Nanobody design against ribosomal protein L7A

The target is large subunit ribosomal protein L7A from a Clostridiales bacterium.

Target sequence: MEMLKTAGSRKVVGTKQVIRALKAGTVSKVYVCSDADTFIYQQVVRAAEEAGILCVRAASMKELGMICGVDVPTAAAGLLKA

Starting nanobody, numbered sequentially along the chain: QVQLQESGGGLVQAGGSLRLSCAASGSLSDDNIMGWYRQAPGKEREFVAAIDWGGIEDYADSVKGRFTISRDNAKNTVYLQMNSLKPEDTAVYYCAVVELGIGDQFYWGQGTQVTVSS

Folding the sequences together gives this model.
């Protein structure tokens, strides 16, 4: 998660943005929280598999939200391609 | 602000089929995941199947190959075709819809009983 901390605007935050970016091919890596609801978790994993993108488990939605600079628990985030 | 109406549950013999429907009404953004959870007496609610707005499907291992999820985006309706039903499929089936955003918003149906007799 070090790259998320330093990504600035080169990231997408939230399940909607991550899935849209995976389908658009604009992310190089995604993170999904193990404490996310199964609906969310599995859909992010499936979208990442279809895109051929590495999907890394993060420990908690609260922590991912804080790292991404948002004030809500966050199930997923992604790094935009250079 | 989103209401879910489930239908299609009932009593069926093992090996039989049922089709569940769930219609979402109210203001719902296009980016949503629809699907089904189930809960048997004395057990935790478990994931059954989900489908996103673009048609990406996911299934619990216990139902893979027997259940098929689909959706009609024009009607905001999700369907679960349940084939080759087993007594262990007996549960209350809950429709669920997640409105996606930075934080995600869940909506739940009241549940429909599915009972599979041996």
């Amino acid at each position: 998660m070090e790259m998320l901390k330093t990504a600035g605007s080169r990231k997408v935050v939230g399940t909607k943005q991550v899935i849209r970016a995976l389908k658009a091919g604009t992310v190089s890596k995604v993170y999904v929280c193990s404490d996310a609801d199964t609906f969310i978790y599995q859909q992010v994993v499936r979208a990442a598999e279809e895109a051929g993108i590495l999907c890394v488990r993060a420990a908690s939605m609260k922590e991912l939200g804080m790292i991404c600079g948002v004030d809500v628990p966050t199930a997923a985030a992604g790094l935009l391609k250079a | 602000q989103v209401q879910l109406q489930e239908s299609g549950g009932g009593l069926v013999q093992a090996g039989g089929s049922l089709r569940l429907s769930c219609a979402a009404s109210g203001s719902l953004s296009d980016d949503n995941i629809m699907g089904w959870y189930r809960q048997a007496p004395g057990k935790e609610r478990e994931f059954v199947a989900a489908i996103d707005w673009g048609g990406i499907e996911d299934y619990a291992d216990s139902v893979k190959g027997r259940f098929t999820i689909s959706r009609d985006n024009a009607k905001n309706t999700v369907y679960l075709q349940m084939n080759s039903l087993k007594p262990e499929d007996t549960a209350v089936y809950y429709c669920a819809v997640v409105e996606l955003g930075i934080g995600d918003q869940f909506y739940w149906g009241q549940g429909t009983q599915v009972t599979v007799s041996s």

All structures and binding outcomes here are computed predictions, not measurements.

The first mutant combines D58→Y in the binder's CDR2 with G101→N in CDR3. D58 lies against target Q42 and forms a salt bridge with target R46, while G101 only grazes target K16. Computed binding goes down. The mutant cannot be placed reliably on the target, and either change could be responsible.

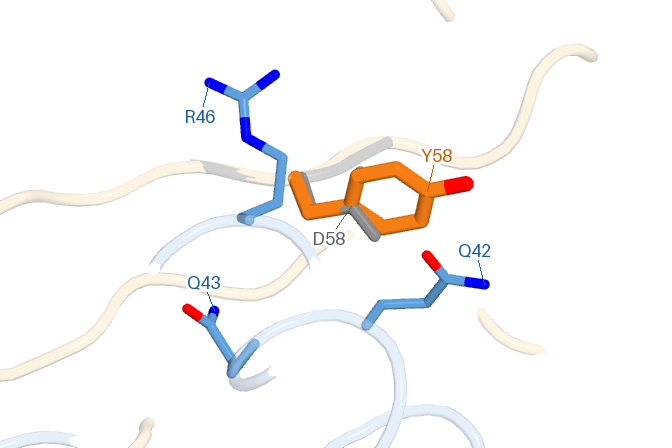
D58→Y with the old side chain in gray, the new one in orange, and target Q42, Q43 and R46 in blue. Throughout, dashed lines are the polar contacts of just the one model drawn; a bond that most other predictions lack is treated as absent in the text.

Again from the starting design, I102→V shortens a CDR3 side chain that brushes target G14 and V72. The change is predicted to be harmless but brings no gain, and is not kept. Valine rests against target V70 and V72, suggesting that this hydrophobic patch accepts either branched side chain.

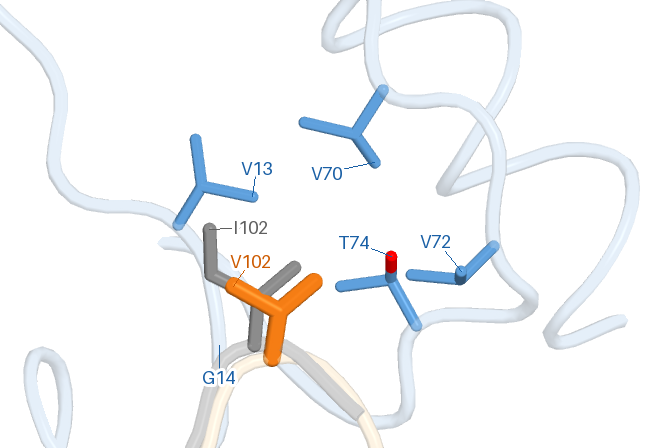
I102→V among target V13, G14, V70, V72 and T74.

G101→H puts a ring on the glycine beside target K16. It is predicted to impair binding. No dependable bound structure emerges, but the loop may need glycine's small size or backbone freedom.

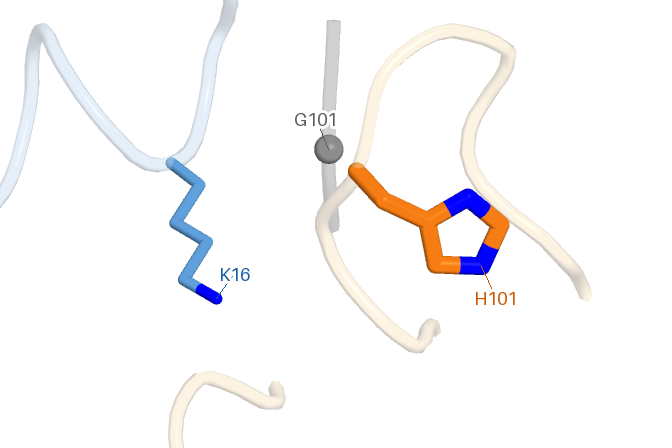
G101→H beside target K16.

The next mutant pairs I102→V, near target G14 and V72, with D104→E. Binder D104 hydrogen-bonds to target T15 and sits against target I40. The predicted effect is negative, and the new contacts are uncertain. Since I102→V alone is neutral, the likelier cause is glutamate, which keeps the charge but may be too long for the bond to T15.

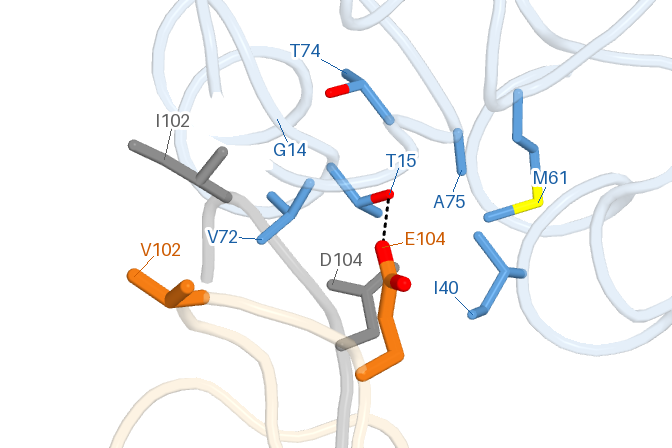
D104→E and I102→V, with target residues including G14, T15, I40 and V72.

G101→R replaces the glycine that skims target K16 with a long, positive side chain. Computed binding drops, with no clear placement on the target. Repulsion from K16 could contribute, though crowding or lost flexibility would also account for the histidine result.

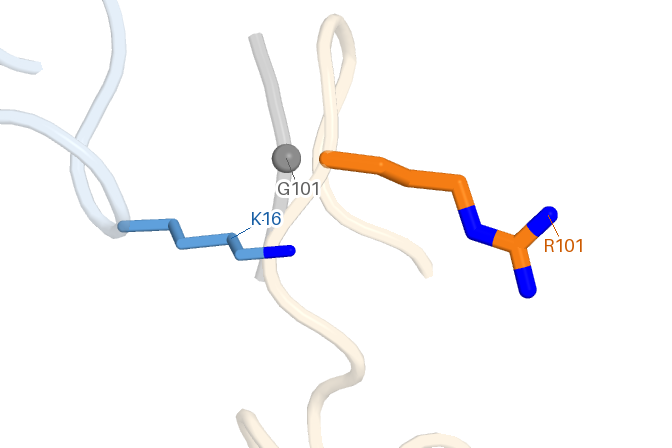
G101→R next to target K16.

M34→V and F106→R come together. Binder M34, in CDR1, has only marginal contact with target F39, whereas F106, in CDR3, lies against target D37, F39 and I40. The pair is predicted to be harmful and gives no trustworthy complex. Putting a charge against a largely hydrophobic patch is a plausible cause, but the two effects cannot be separated.

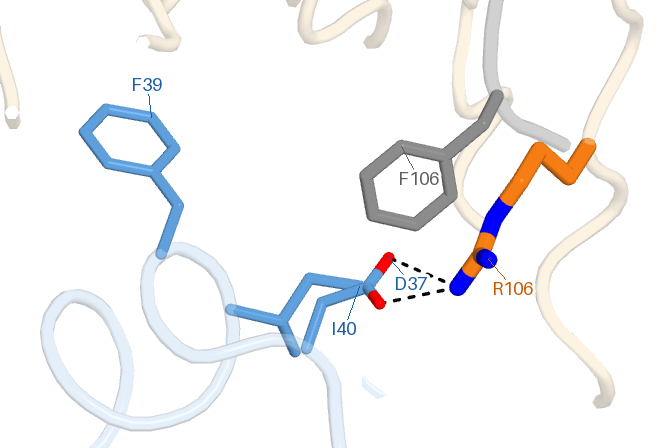
F106→R with target D37, F39 and I40.

D104→I makes the binder residue touching target T15 and I40 nonpolar. This is predicted to diminish binding. The bound arrangement is uncertain, but an isoleucine side chain cannot hydrogen-bond to T15, which again suggests a need for aspartate's particular reach and polarity.

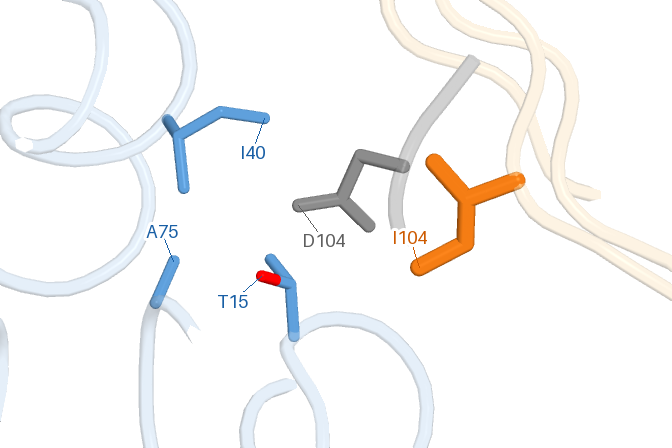
D104→I laid onto the earlier design's pose, with target T15, I40 and A75.

D52→W and D58→W replace two CDR2 acids with large rings. D52 forms a salt bridge with target K23, and D58 forms one with target R46 while also touching Q42. Computed binding goes down, and no reliable contacts can be assigned. Added bulk or lost charge pairing at either position might explain it.

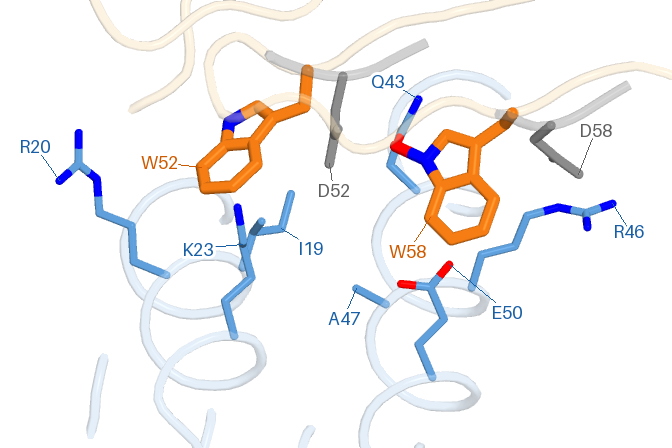
D52→W and D58→W, with target residues including I19, K23, Q43 and R46.

G101→T tries a small, branched side chain at the glycine near target K16. The predicted effect is negative, again without a well-defined complex. With threonine, histidine and arginine all unfavorable, the likely problem is the loss of glycine itself.

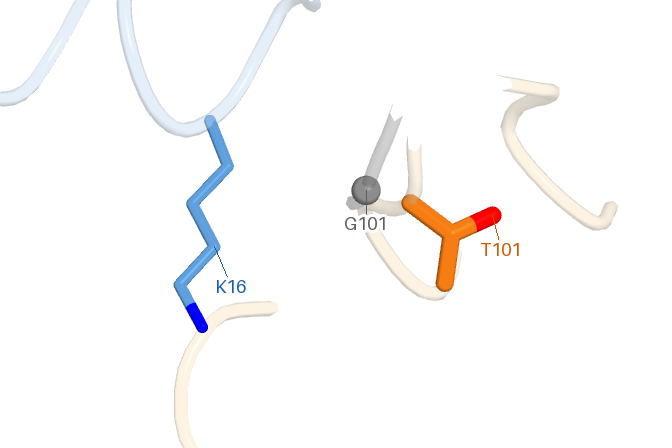
G101→T alongside target K16.

E57→Q removes the charge from a CDR2 residue that scarcely reaches target R46. Computed binding stays about level, so the starting design remains the best design so far. Glutamine makes only glancing contact with target Q43 and R46, probably too little to matter.

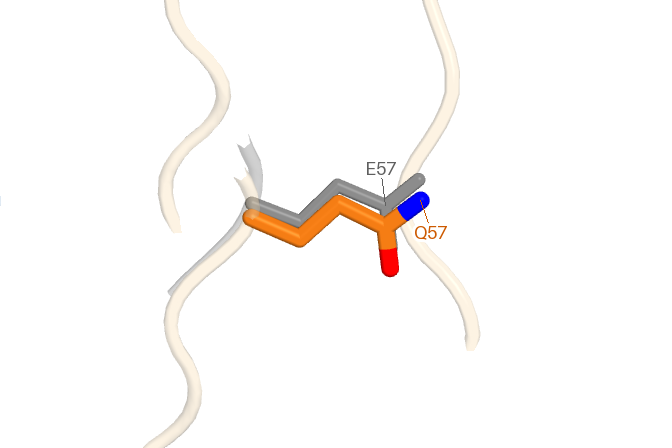
E57→Q, with no target residue close enough to be drawn.

Another mutant joins M34→V, at the fringe of target F39, to D104→Q, at the contact with target T15 and I40. Together they are predicted to impair binding, and the nanobody's placement is unclear. This fits a preference for aspartate at 104, although M34→V may contribute.

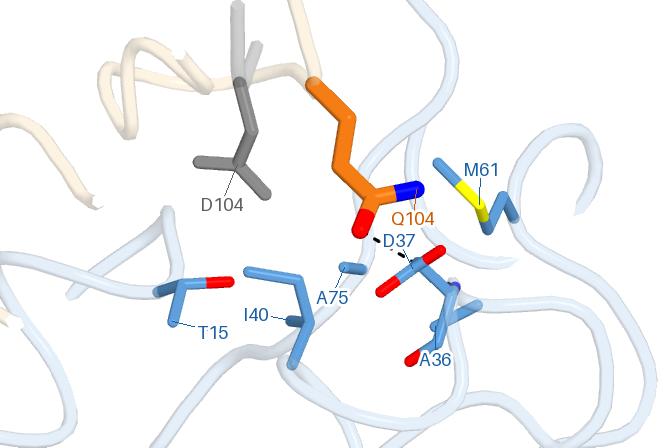
D104→Q, with target residues including T15, D37 and I40.

V98→I adds a carbon to a CDR3 side chain resting on target F39 and I40. It is predicted to boost binding greatly, and this mutant becomes the best design so far. I98 itself keeps only the F39 contact, but the interface shifts around it. Binder I102 gains a backbone hydrogen bond to target T74, binder Y37 settles against target D37, and binder D58 reaches F39. In exchange, binder D31 and I33 stop packing against target K16 and Q43, respectively, and Y37 loses its hydrogen bond to the F39 backbone. The benefit may come from this reseating, since the contacts of I98 alone do not explain it.

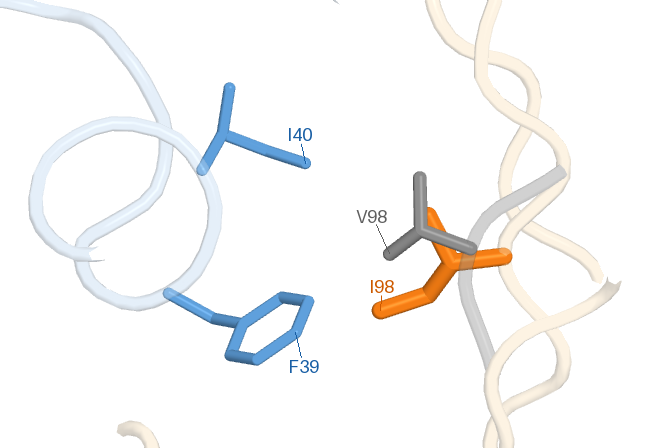
V98→I with target F39 and I40.

With I98 in place, D58→F swaps the acid that now touches target F39 and pairs with target R46 for an aromatic ring. Computed binding goes up, and the change is kept. F58 lies against target F39, Q43 and R46, and this broader packing apparently outweighs the lost salt bridge. The earlier tyrosine and tryptophan at this position each came with a second change and without I98, so they were not clean tests of a ring.

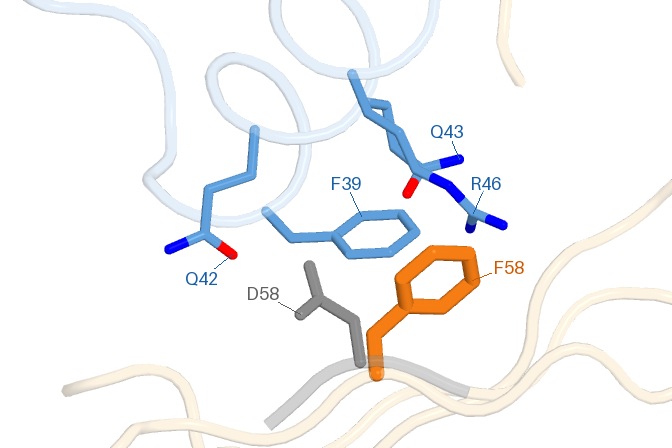
D58→F among target F39, Q42, Q43 and R46.

L100→I and D104→G are then made together in CDR3. L100 leans on target T15 and K16, while D104 still bonds to T15 and touches I40. The predicted effect is strongly negative, with no credible bound structure. Altered branching at 100, loss of the side chain at 104, or both may unsettle the loop around T15.

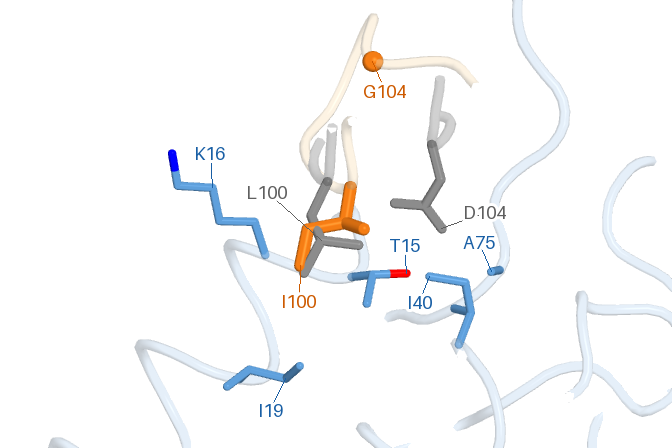
L100→I and D104→G with target T15, K16, I19, I40 and A75.

I56→E and G103→R add charges to the design carrying I98 and F58. Binder I56 has no consistent target contact at this stage, and G103 just brushes target V72 and P73. The pair is predicted to improve binding, and both changes are carried forward. E56 forms a salt bridge with target R46, restoring the kind of pairing D58 once supplied, while R103 packs against V72 and P73, presumably through its long aliphatic stem. Either or both may provide the gain.

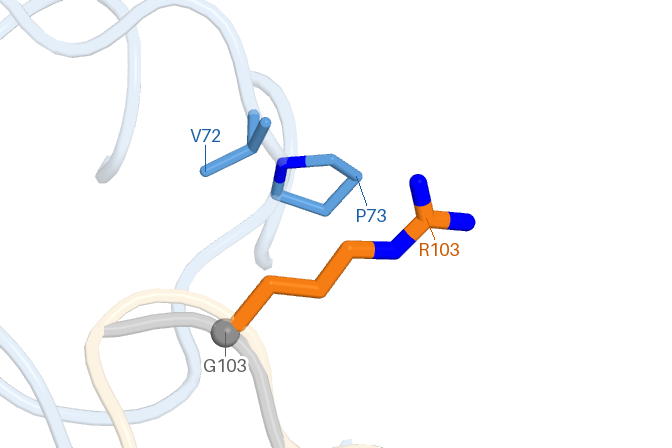
G103→R beside target V72 and P73.

I98→Y enlarges the binder residue on target F39, and the accompanying R103→A trims the one on target V72 and P73. Computed binding falls sharply, and the complex is too uncertain to show contacts. Tyrosine may overfill the space beside F39, and alanine probably gives up arginine's packing, but neither change is tested alone.

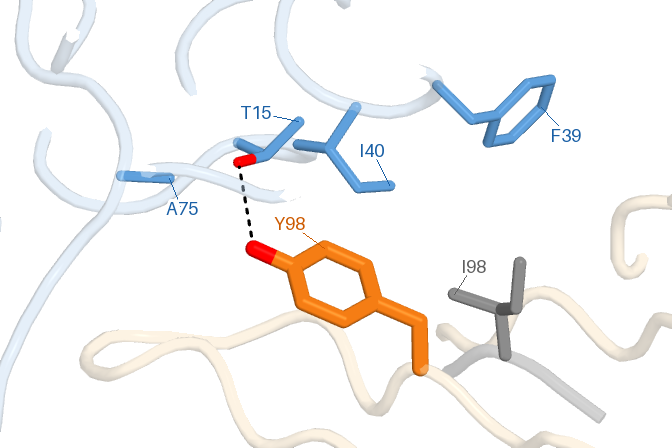
I98→Y with target T15, F39, I40 and A75.

The best design overall carries I56→E, D58→F, V98→I and G103→R. It is predicted to bind far better than the starting nanobody, and its interface is modelled with confidence.

Final sequence: QVQLQESGGGLVQAGGSLRLSCAASGSLSDDNIMGWYRQAPGKEREFVAAIDWGGEEFYADSVKGRFTISRDNAKNTVYLQMNSLKPEDTAVYYCAVIELGIRDQFYWGQGTQVTVSS

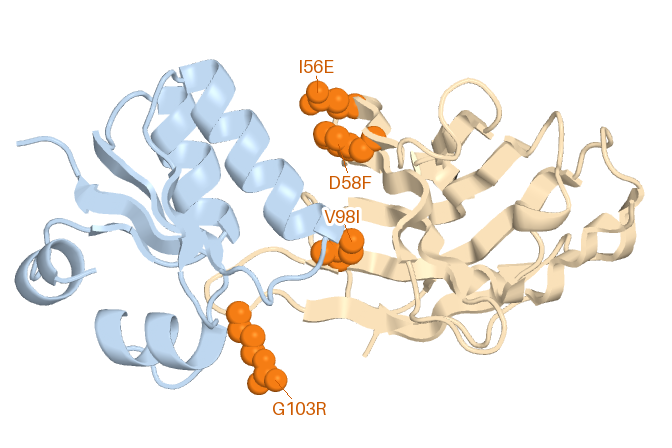
The final complex, with the target in pale blue, the binder in pale orange and the side chains that differ from the start as orange spheres.

The predictions favor a binder that surrounds target F39 with hydrophobic side chains, here I33, F47, A50, F58 and I98. Isoleucine at 98 and phenylalanine at 58 have the clearest support, since each helps as a single change. Nearby, binder Y37 hydrogen-bonds to target D37, and binder F106 covers target D37 and I40. The target's basic residues are met by acids, K16 by binder D31 and R46 by binder E56, though the benefit of E56 is seen only together with R103.

Along CDR3, the predictions favor keeping leucine at 100 against target T15 and K16, glycine at 101, whose backbone bonds to that of T15 in the final model, and aspartate at 104 for its own hydrogen bond to T15. Isoleucine or valine suits 102 near target V70, and a long arginine fits 103 against target V72 and P73. The main things to avoid are a side chain at 101 and any replacement of D104, even by glutamate. Tyrosine at 98, arginine at 106 and tryptophans at 52 and 58 also look unfavorable, though that evidence comes only from paired changes.